Substitutions in a nanobody against a DUF2288 protein

The target is a DUF2288 domain-containing protein from Geobacteraceae, possibly a single domain of it: MSAIKEELATKIDSTDWLSLRAHLERGGVIIVDPMLDLAEVGAAVANDEVKTVERWLLSGLLSKPSAEQIQAWDAESGKSFLCLIVSPYVLAQEERPVKG

The starting nanobody, numbered straight along its chain: QVQLVESGGGLVQAGGSLRLSCAASGSITSSSSMGWYRQAPGKQRDFLAVIITPDDIAYADSVKGRFTISRDNAKNTAYLQMNSLKVEDTAVYYCAATSRRERFVTYWGQGTQVTVSS

Folding the sequences together gives this model.
């Protein structure tokens, strides 16, 4: 495990959709599929690991939020994400509800 | 201006083969990564294959062993060789690529129809 990944893991925080939405206008929100390790993605982005990021992007594991997703999240009460800031990006991963 | 143009779709009998092409232009260069997807009517768009480099290729489990992605860097063109085609492979096939101009942006072609008859 790299030192950068370990450091980034300590910076993961939970945030609500309303707070995350403020970053959309700058295009800085990147949605991370739940199967990926958020700190690992953060490390790859921070280290400019171009090929790794492109593999995730083209496999559908990273994406910018779609208009459909935004509309769905705008309508949800209490929608939350695990977030990791790797400036200028906010990496966001949907939290799975514990009991639905 | 980014442009991806798929070609090679059409009607083919089950068990047959078809080769799709995706010619890229604009800011899509030989260093960009490319992939293939498909979408059947009423279904979500499915990932099929991605080529990052000649040695860094991934496939969806559903097509592994039947489909092969490749790329001709001199022509800036990606290919999808589809063998042992089945009726359930009927879909619109899309090419996708990354751009060096914008991080986290994927570009898409218009799609080409593949119809597999029994």
């Amino acid at each position: 495990m790299s030192a950068i990944k370990e450091e980034l893991a300590t910076k993961i925080d939970s945030t609500d959709w309303l707070s995350l939405r403020a970053h959309l206008e700058r295009g800085g929100v990147i949605i991370v599929d739940p199967m990926l390790d958020l700190a690992e993605v953060g490390a790859a982005v921070a280290n400019d690991e171009v090929k790794t990021v492109e593999r995730w992007l083209l496999s559908g594991l990273l994406s910018k939020p779609s208009a459909e997703q935004i509309q769905a999240w705008d309508a949800e009460s209490g929608k939350s994400f695990l977030c990791l800031i790797v400036s200028p990006y906010v990496l966001a991963q949907e939290e799975r509800p514990v009991k639905g | 201006q980014v442009q991806l143009v798929e070609s090679g779709g059409g009607l083919v009998q089950a068990g047959g083969s078809l080769r799709l092409s995706c010619a890229a232009s604009g800011s899509i260069t030989s260093s960009s990564s490319m992939g293939w997807y498909r979408q059947a009517p009423g279904k979500q768009r499915d990932f099929l294959a991605v080529i990052i480099t000649p040695d860094d290729i991934a496939y969806a489990d559903s097509v592994k062993g039947r489909f092969t992605i490749s790329r001709d860097n001199a022509k800036n063109t990606a290919y999808l060789q589809m063998n042992s085609l089945k009726v359930e492979d009927t879909a619109v096939y899309y090419c996708a690529a990354t751009s060096r101009r914008e991080r986290f942006v994927t570009y898409w072609g218009q799609g080409t129809q593949v119809t597999v008859s029994s």

Every structure and binding effect described here is a computed prediction, and nothing has been measured.

1. What happens when the nanobody's Ser31 goes to Thr and Gly35 to Tyr, both in CDR1? Computed binding goes down sharply. Ser31 has no lasting contact with the target, Gly35 only grazes target Leu58, and the variant cannot be placed with confidence. A tyrosine ring may not fit where glycine has no side chain at all, but the two substitutions are not tested separately. The starting design remains the template, the best design so far and the one on which the next variant is built.

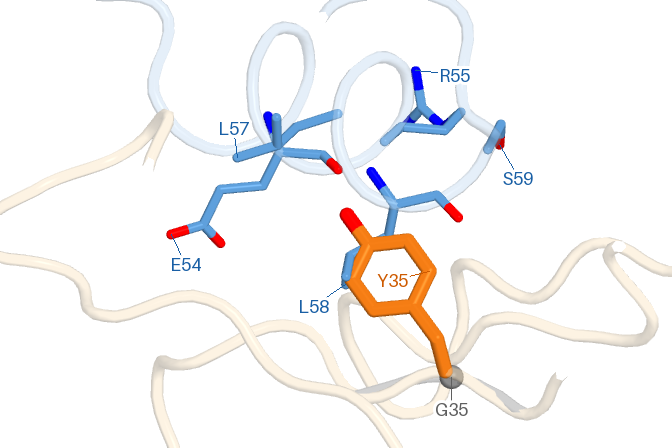
Gly35 to Tyr, laid onto the template's pose near target Glu54, Leu57 and Leu58, with the old residue gray, the new one orange and the target's residues blue. Throughout, dashed lines are the polar contacts of just the one model drawn; the description keeps to bonds found in a majority of the models.

2. How does Ser33 to Arg, in CDR1, fare? By the model, this variant is far less likely to bind. Ser33 sits against target Glu54, on a helix, and forms a hydrogen bond with it. Arginine could in principle pair with that acid, yet no reliable pose emerges. Its long side chain probably needs more room than this close approach allows, and the template keeps serine.

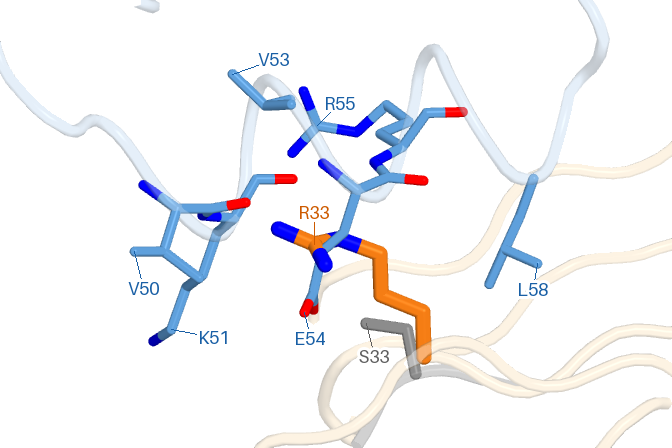
Ser33 to Arg, laid onto the template's pose near target Lys51, Glu54, Arg55 and Leu58.

3. What does Val105 to Thr do in CDR3? It is predicted to be harmful. Val105 makes only glancing contact with target Leu57 and Lys64, and with threonine the placement of the nanobody becomes uncertain. The two side chains have nearly the same shape, with a hydroxyl in place of a methyl, so the position may prefer a nonpolar group. Such faint contacts do not really explain the loss. Valine stays.

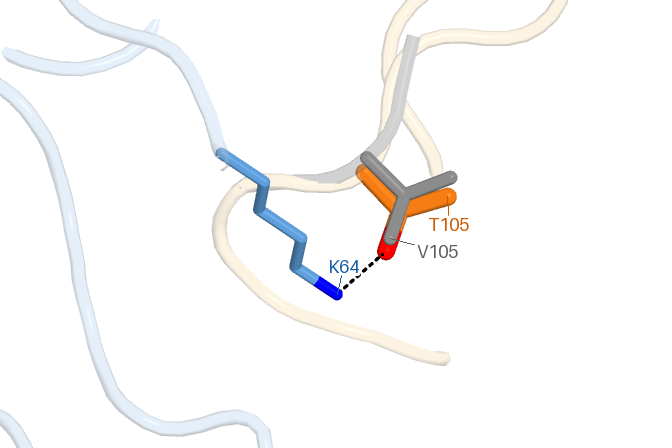
Val105 to Thr, with target Lys64.

4. What follows from Arg103 to Pro, also in CDR3? Computed binding goes down. Arg103 forms a salt bridge with target Asp48, donates a hydrogen bond to the backbone of target Val45, and lies against that valine and target Tyr89. The proline variant has no dependable pose. Proline lacks arginine's charge, reach and hydrogen-bond donors, and it also constrains the loop, so any of these could matter. The template is unchanged.

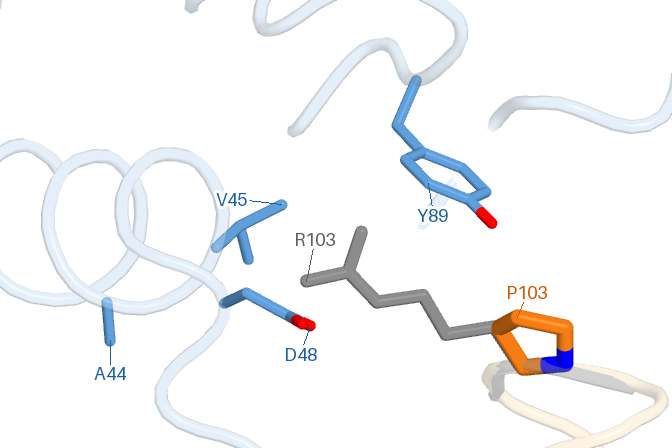
Arg103 to Pro, with target Ala44, Val45, Asp48 and Tyr89.

5. What is the effect of Ser33 to Thr in CDR1? The substitution is computed to be strongly unfavorable. Threonine retains the hydroxyl that serine offers to target Glu54, but the model no longer settles on a binding arrangement. The added methyl may crowd the site or turn the hydroxyl away from the acid. Keeping a functional group does not guarantee keeping its geometry, and serine remains.

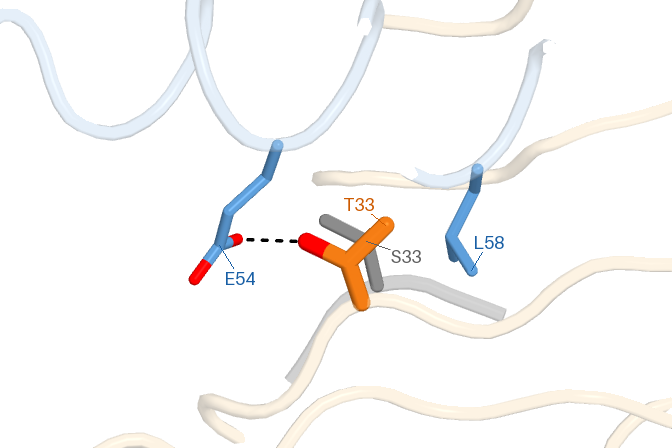
Ser33 to Thr, with target Glu54 and Leu58.

6. How do Ser31 to Gly and Ser33 to Lys work together in CDR1? The pair is predicted to be very harmful, and no trustworthy pose results. Ser31 has no stable contact to lose, though glycine could loosen the loop. Lysine replaces the short hydrogen-bonding partner of target Glu54 with a long chain. That fits the crowding suspected with arginine and threonine, although the glycine may share the blame. Neither is kept.

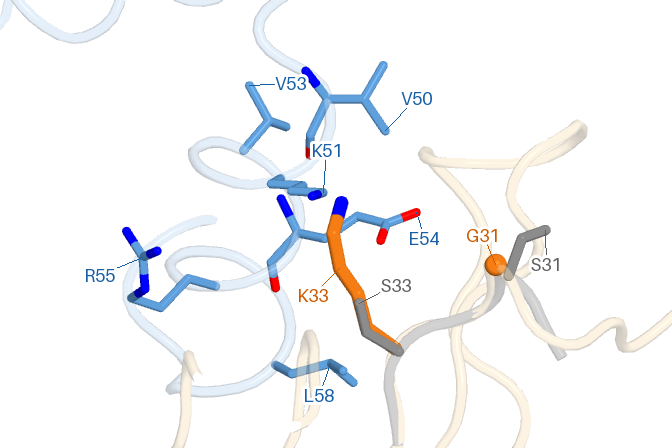
Ser33 to Lys and Ser31 to Gly, laid onto the template's pose near target Lys51, Glu54, Arg55 and Leu58.

7. What happens with Arg100 to Glu, a charge reversal in CDR3? Computed binding goes up. Arg100 forms a salt bridge with target Glu54, whereas the new glutamate has no steady partner. Elsewhere, the backbone of the nanobody's Ser31 gains a hydrogen bond to target Lys51, and its Thr53 loses contact with that lysine. A negative charge may suit the surroundings of target Lys51, or the loops may simply settle better, but the contacts give no clear cause. A salt bridge in a model can evidently be dispensable. This variant becomes the template.

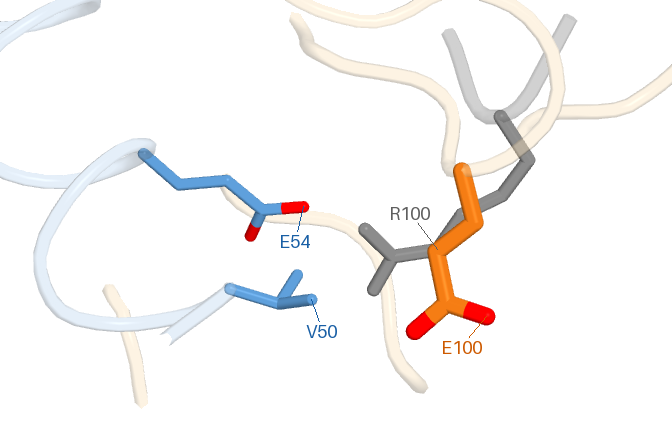
Arg100 to Glu, with target Val50 and Glu54.

8. What does Ser32 to Asp do in CDR1? The model rates the variant less likely to bind. Ser32 only brushes target Lys51, while the aspartate ends up close to the like charge of target Glu54. The nanobody's Thr98 also loses its hydrogen bond to Glu54. Its Glu100 gains a salt bridge with target Lys51 and a contact with target Val50, but repulsion at Glu54 appears to outweigh these. The template keeps Ser32.

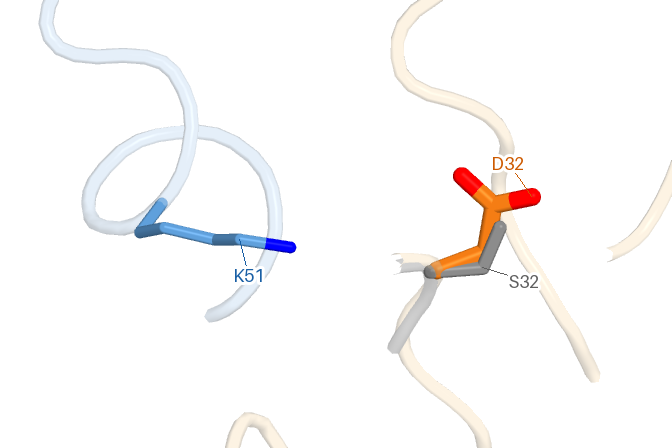
Ser32 to Asp, with target Lys51.

9. What comes of Ala96 to Ile and Thr106 to Ile, at the two ends of CDR3? Together they are predicted to be helpful. Ala96 scarcely reaches target Leu58, and Thr106 scarcely reaches target Leu57 and Leu58. Ile96 now rests against Leu58 and Ile106 against both leucines, although the nanobody's Tyr37 gives up its packing with Leu58. Larger nonpolar side chains probably cover this greasy stretch of helix better and shield it from water. Neither can be credited alone, and both enter the template.

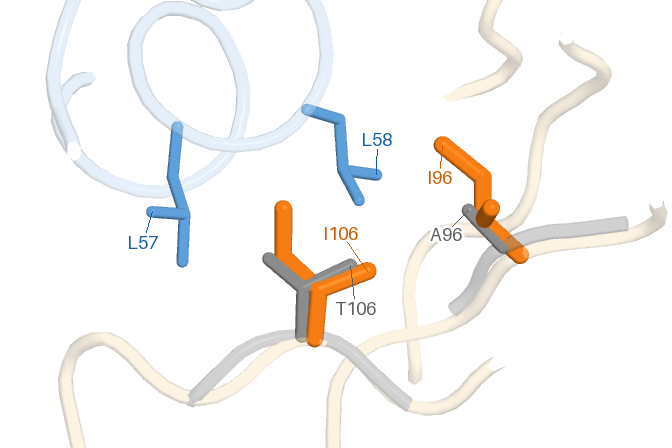
Thr106 to Ile and Ala96 to Ile, with target Leu57 and Leu58.

10. How does the nanobody respond to Ala58 to Asp in CDR2 with Arg103 to Lys in CDR3? The pair is predicted to be harmless, with no real gain either. Position 58 of the nanobody has no steady contact in either form. Lysine preserves the salt bridge to target Asp48 but loses arginine's contact with target Tyr89. This suggests that the positive charge matters more than arginine's exact shape, provided the two substitutions are not offsetting each other. The template stays as it is.

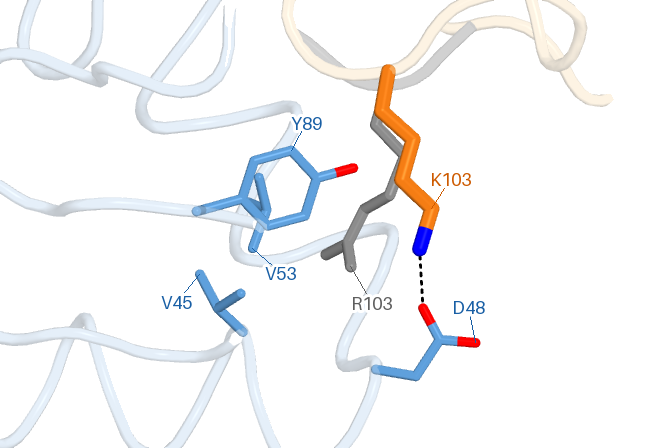
Arg103 to Lys, with target Val45, Asp48, Val53 and Tyr89.

11. What about Ile52 to Arg in CDR2? This is computed to be unfavorable. Ile52 lies against target Lys51 and Arg55, whose long hydrocarbon stems can accept a nonpolar neighbor, whereas arginine finds no lasting contact. The nanobody's Asp56 gains a salt bridge to target Lys51, but its Ser31 loses the backbone hydrogen bond there and its Ile96 comes off target Leu58. The likely cost is lost packing, perhaps with repulsion between positive charges. Isoleucine is retained.

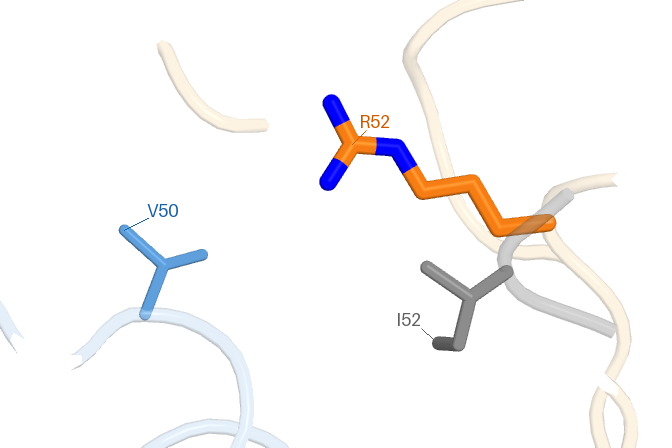
Ile52 to Arg, with the old nanobody laid onto the new pose and target Val50 drawn.

12. What results from Arg103 to Glu and Ile106 to Trp, both in CDR3? Computed binding falls steeply, and the variant has no convincing pose. Glutamate would put a negative charge where arginine pairs with target Asp48 and touches target Tyr89. Tryptophan may be too bulky for the place isoleucine fills beside target Leu57 and Leu58. Either could account for the result, and neither is carried forward.

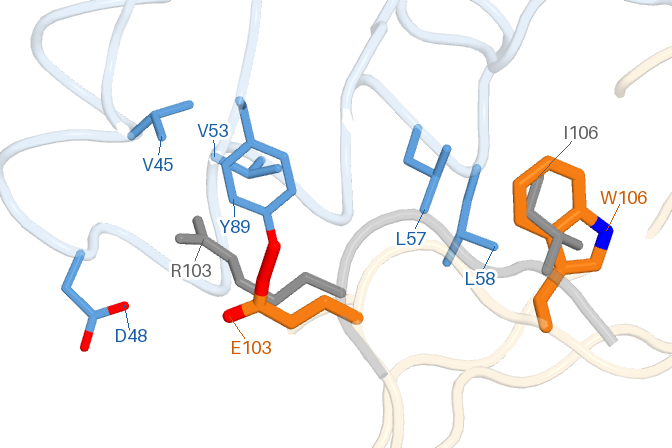
Arg103 to Glu and Ile106 to Trp, with target Val45, Asp48, Leu57, Leu58 and Tyr89.

13. How does Ser33 to Phe, in CDR1, turn out? The variant is much less likely to bind, by the model, which cannot position it reliably. Phenylalanine removes the hydroxyl that bonds to target Glu54 and brings a large ring next to that charge. Arginine, threonine, lysine and phenylalanine differ in chemistry but are all bigger than serine, so a tight space is the simplest explanation. Ser33 stays.

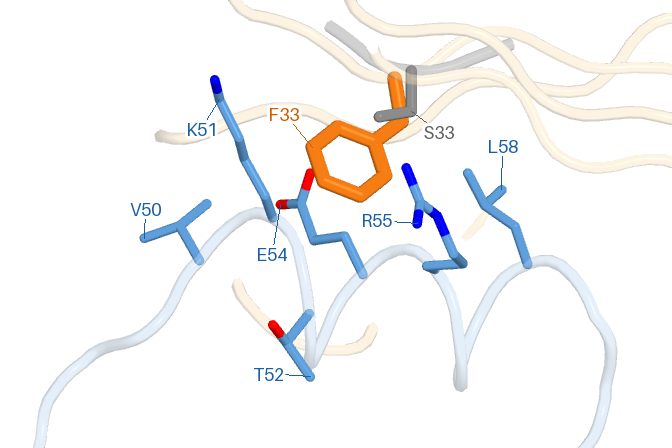
Ser33 to Phe, with target Lys51, Glu54, Arg55 and Leu58.

14. What does Ser31 to Asp do in CDR1? Computed binding is essentially unchanged. Both residues form a hydrogen bond to target Lys51 through their backbone, which probably explains why the side chain makes little difference. This tolerance hints that the earlier losses involving position 31 owe more to the accompanying substitutions, though threonine and glycine are not tested alone. The template keeps serine.

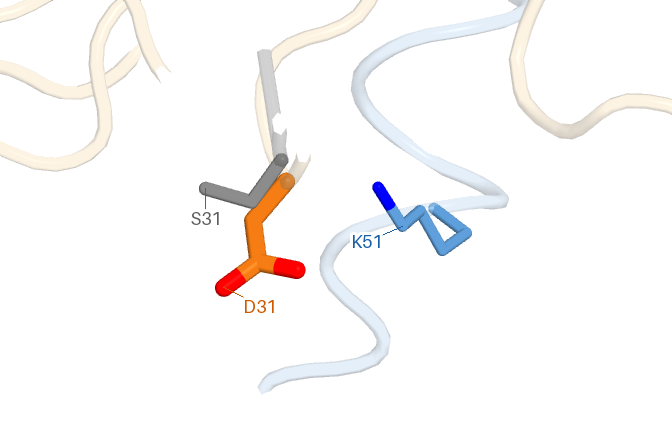
Ser31 to Asp, with target Lys51.

15. What happens when Ile52 goes to Glu in CDR2 and Arg103 to Met in CDR3? The combination is computed to be highly unfavorable. Isoleucine's packing against target Lys51 and Arg55 dwindles to a light touch on Lys51, despite glutamate's complementary charge. Methionine nestles against target Val45, Asp48, Val50 and Val53, but cannot form the salt bridge to Asp48. The nanobody's Tyr37 regains its packing with target Leu58, while Ser31 loses its bond to target Lys51, Ser33 its packing with target Glu54, and Ile106 its contact with Leu58. The blame cannot be divided, but the result fits a preference for a nonpolar residue at 52 and a positive one at 103. Both substitutions are dropped.

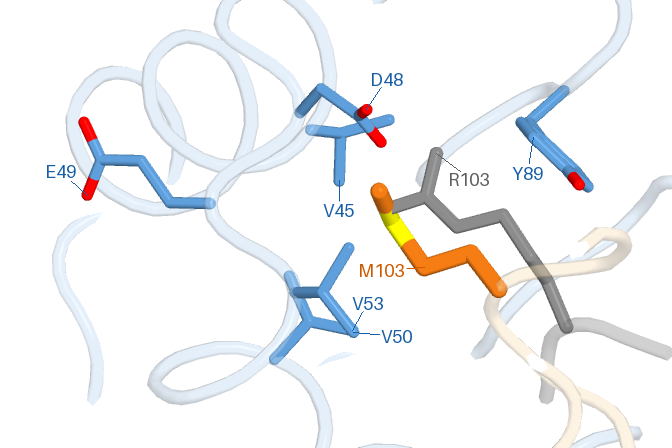
Arg103 to Met, with target Val45, Asp48, Val50, Val53 and Tyr89.

16. What is the effect of the nanobody's Val50 to Tyr, in CDR2? By the model, the variant is more likely to bind. Valine contacts only target Leu58, while tyrosine reaches target Arg55 as well, and the nanobody's Ile52 now also meets Leu58. An aromatic ring can lie against both a leucine and an arginine side chain, which probably suits this spot. That seems to outweigh the loss of Ser31's backbone bond to target Lys51, Ser33's packing with target Glu54 and Ile106's contact with Leu58. Tyr50 joins the template.

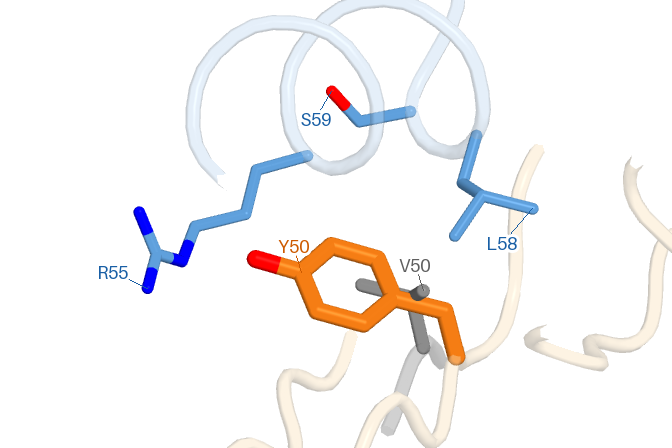
Val50 to Tyr, with target Arg55, Leu58 and Ser59.

The best design overall carries Val50 to Tyr, Ala96 to Ile, Arg100 to Glu and Thr106 to Ile. It is predicted to be far more likely to bind than the start, although its modelled interface is only moderately confident.

Its sequence is: QVQLVESGGGLVQAGGSLRLSCAASGSITSSSSMGWYRQAPGKQRDFLAYIITPDDIAYADSVKGRFTISRDNAKNTAYLQMNSLKVEDTAVYYCIATSERERFVIYWGQGTQVTVSS

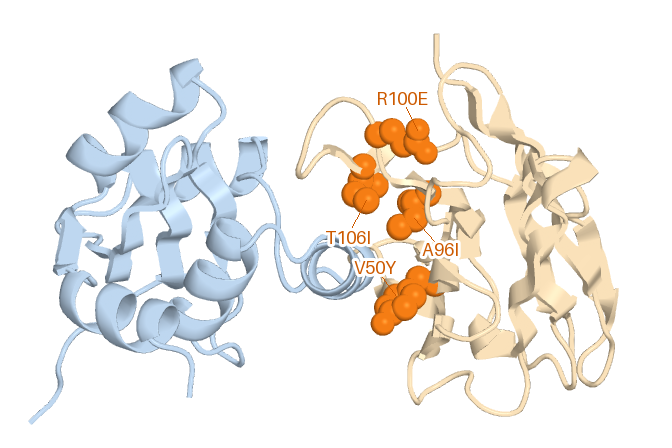
The whole final complex, with the target pale blue, the nanobody pale orange and the side chains that differ from the start as orange spheres.

Against this target, the predictions favor nonpolar and aromatic cover for the helix bearing Lys51, Arg55, Leu57 and Leu58. The nanobody's Phe47, Tyr50, Ile52, Ile96 and Thr98 gather around target Leu58, and its Ile106 meets target Leu57. Its Phe104 fills a neighboring patch of target Ile30, Val45, Val53 and Tyr89. Its Tyr37 bonds to the backbone of target Leu58 and Gly60, and its Asp56 pairs with target Arg55. Phe47, Phe104, Tyr37, Asp56 and Thr98 are never substituted, so their importance is inferred from contacts alone.

At target Glu54, the predictions favor small hydrogen-bond donors, the nanobody's Ser33 and Thr98, and they prefer glutamate to arginine at nanobody position 100. At target Asp48, they favor a long positive side chain from position 103, either arginine or, apparently, lysine. They argue against anything larger than serine at nanobody position 33, an acid at 32, a charge at 52, threonine at 105 and loss of the positive charge at 103. Bulky aromatics at 35 and 106 are also suspect, though each appears only alongside another substitution.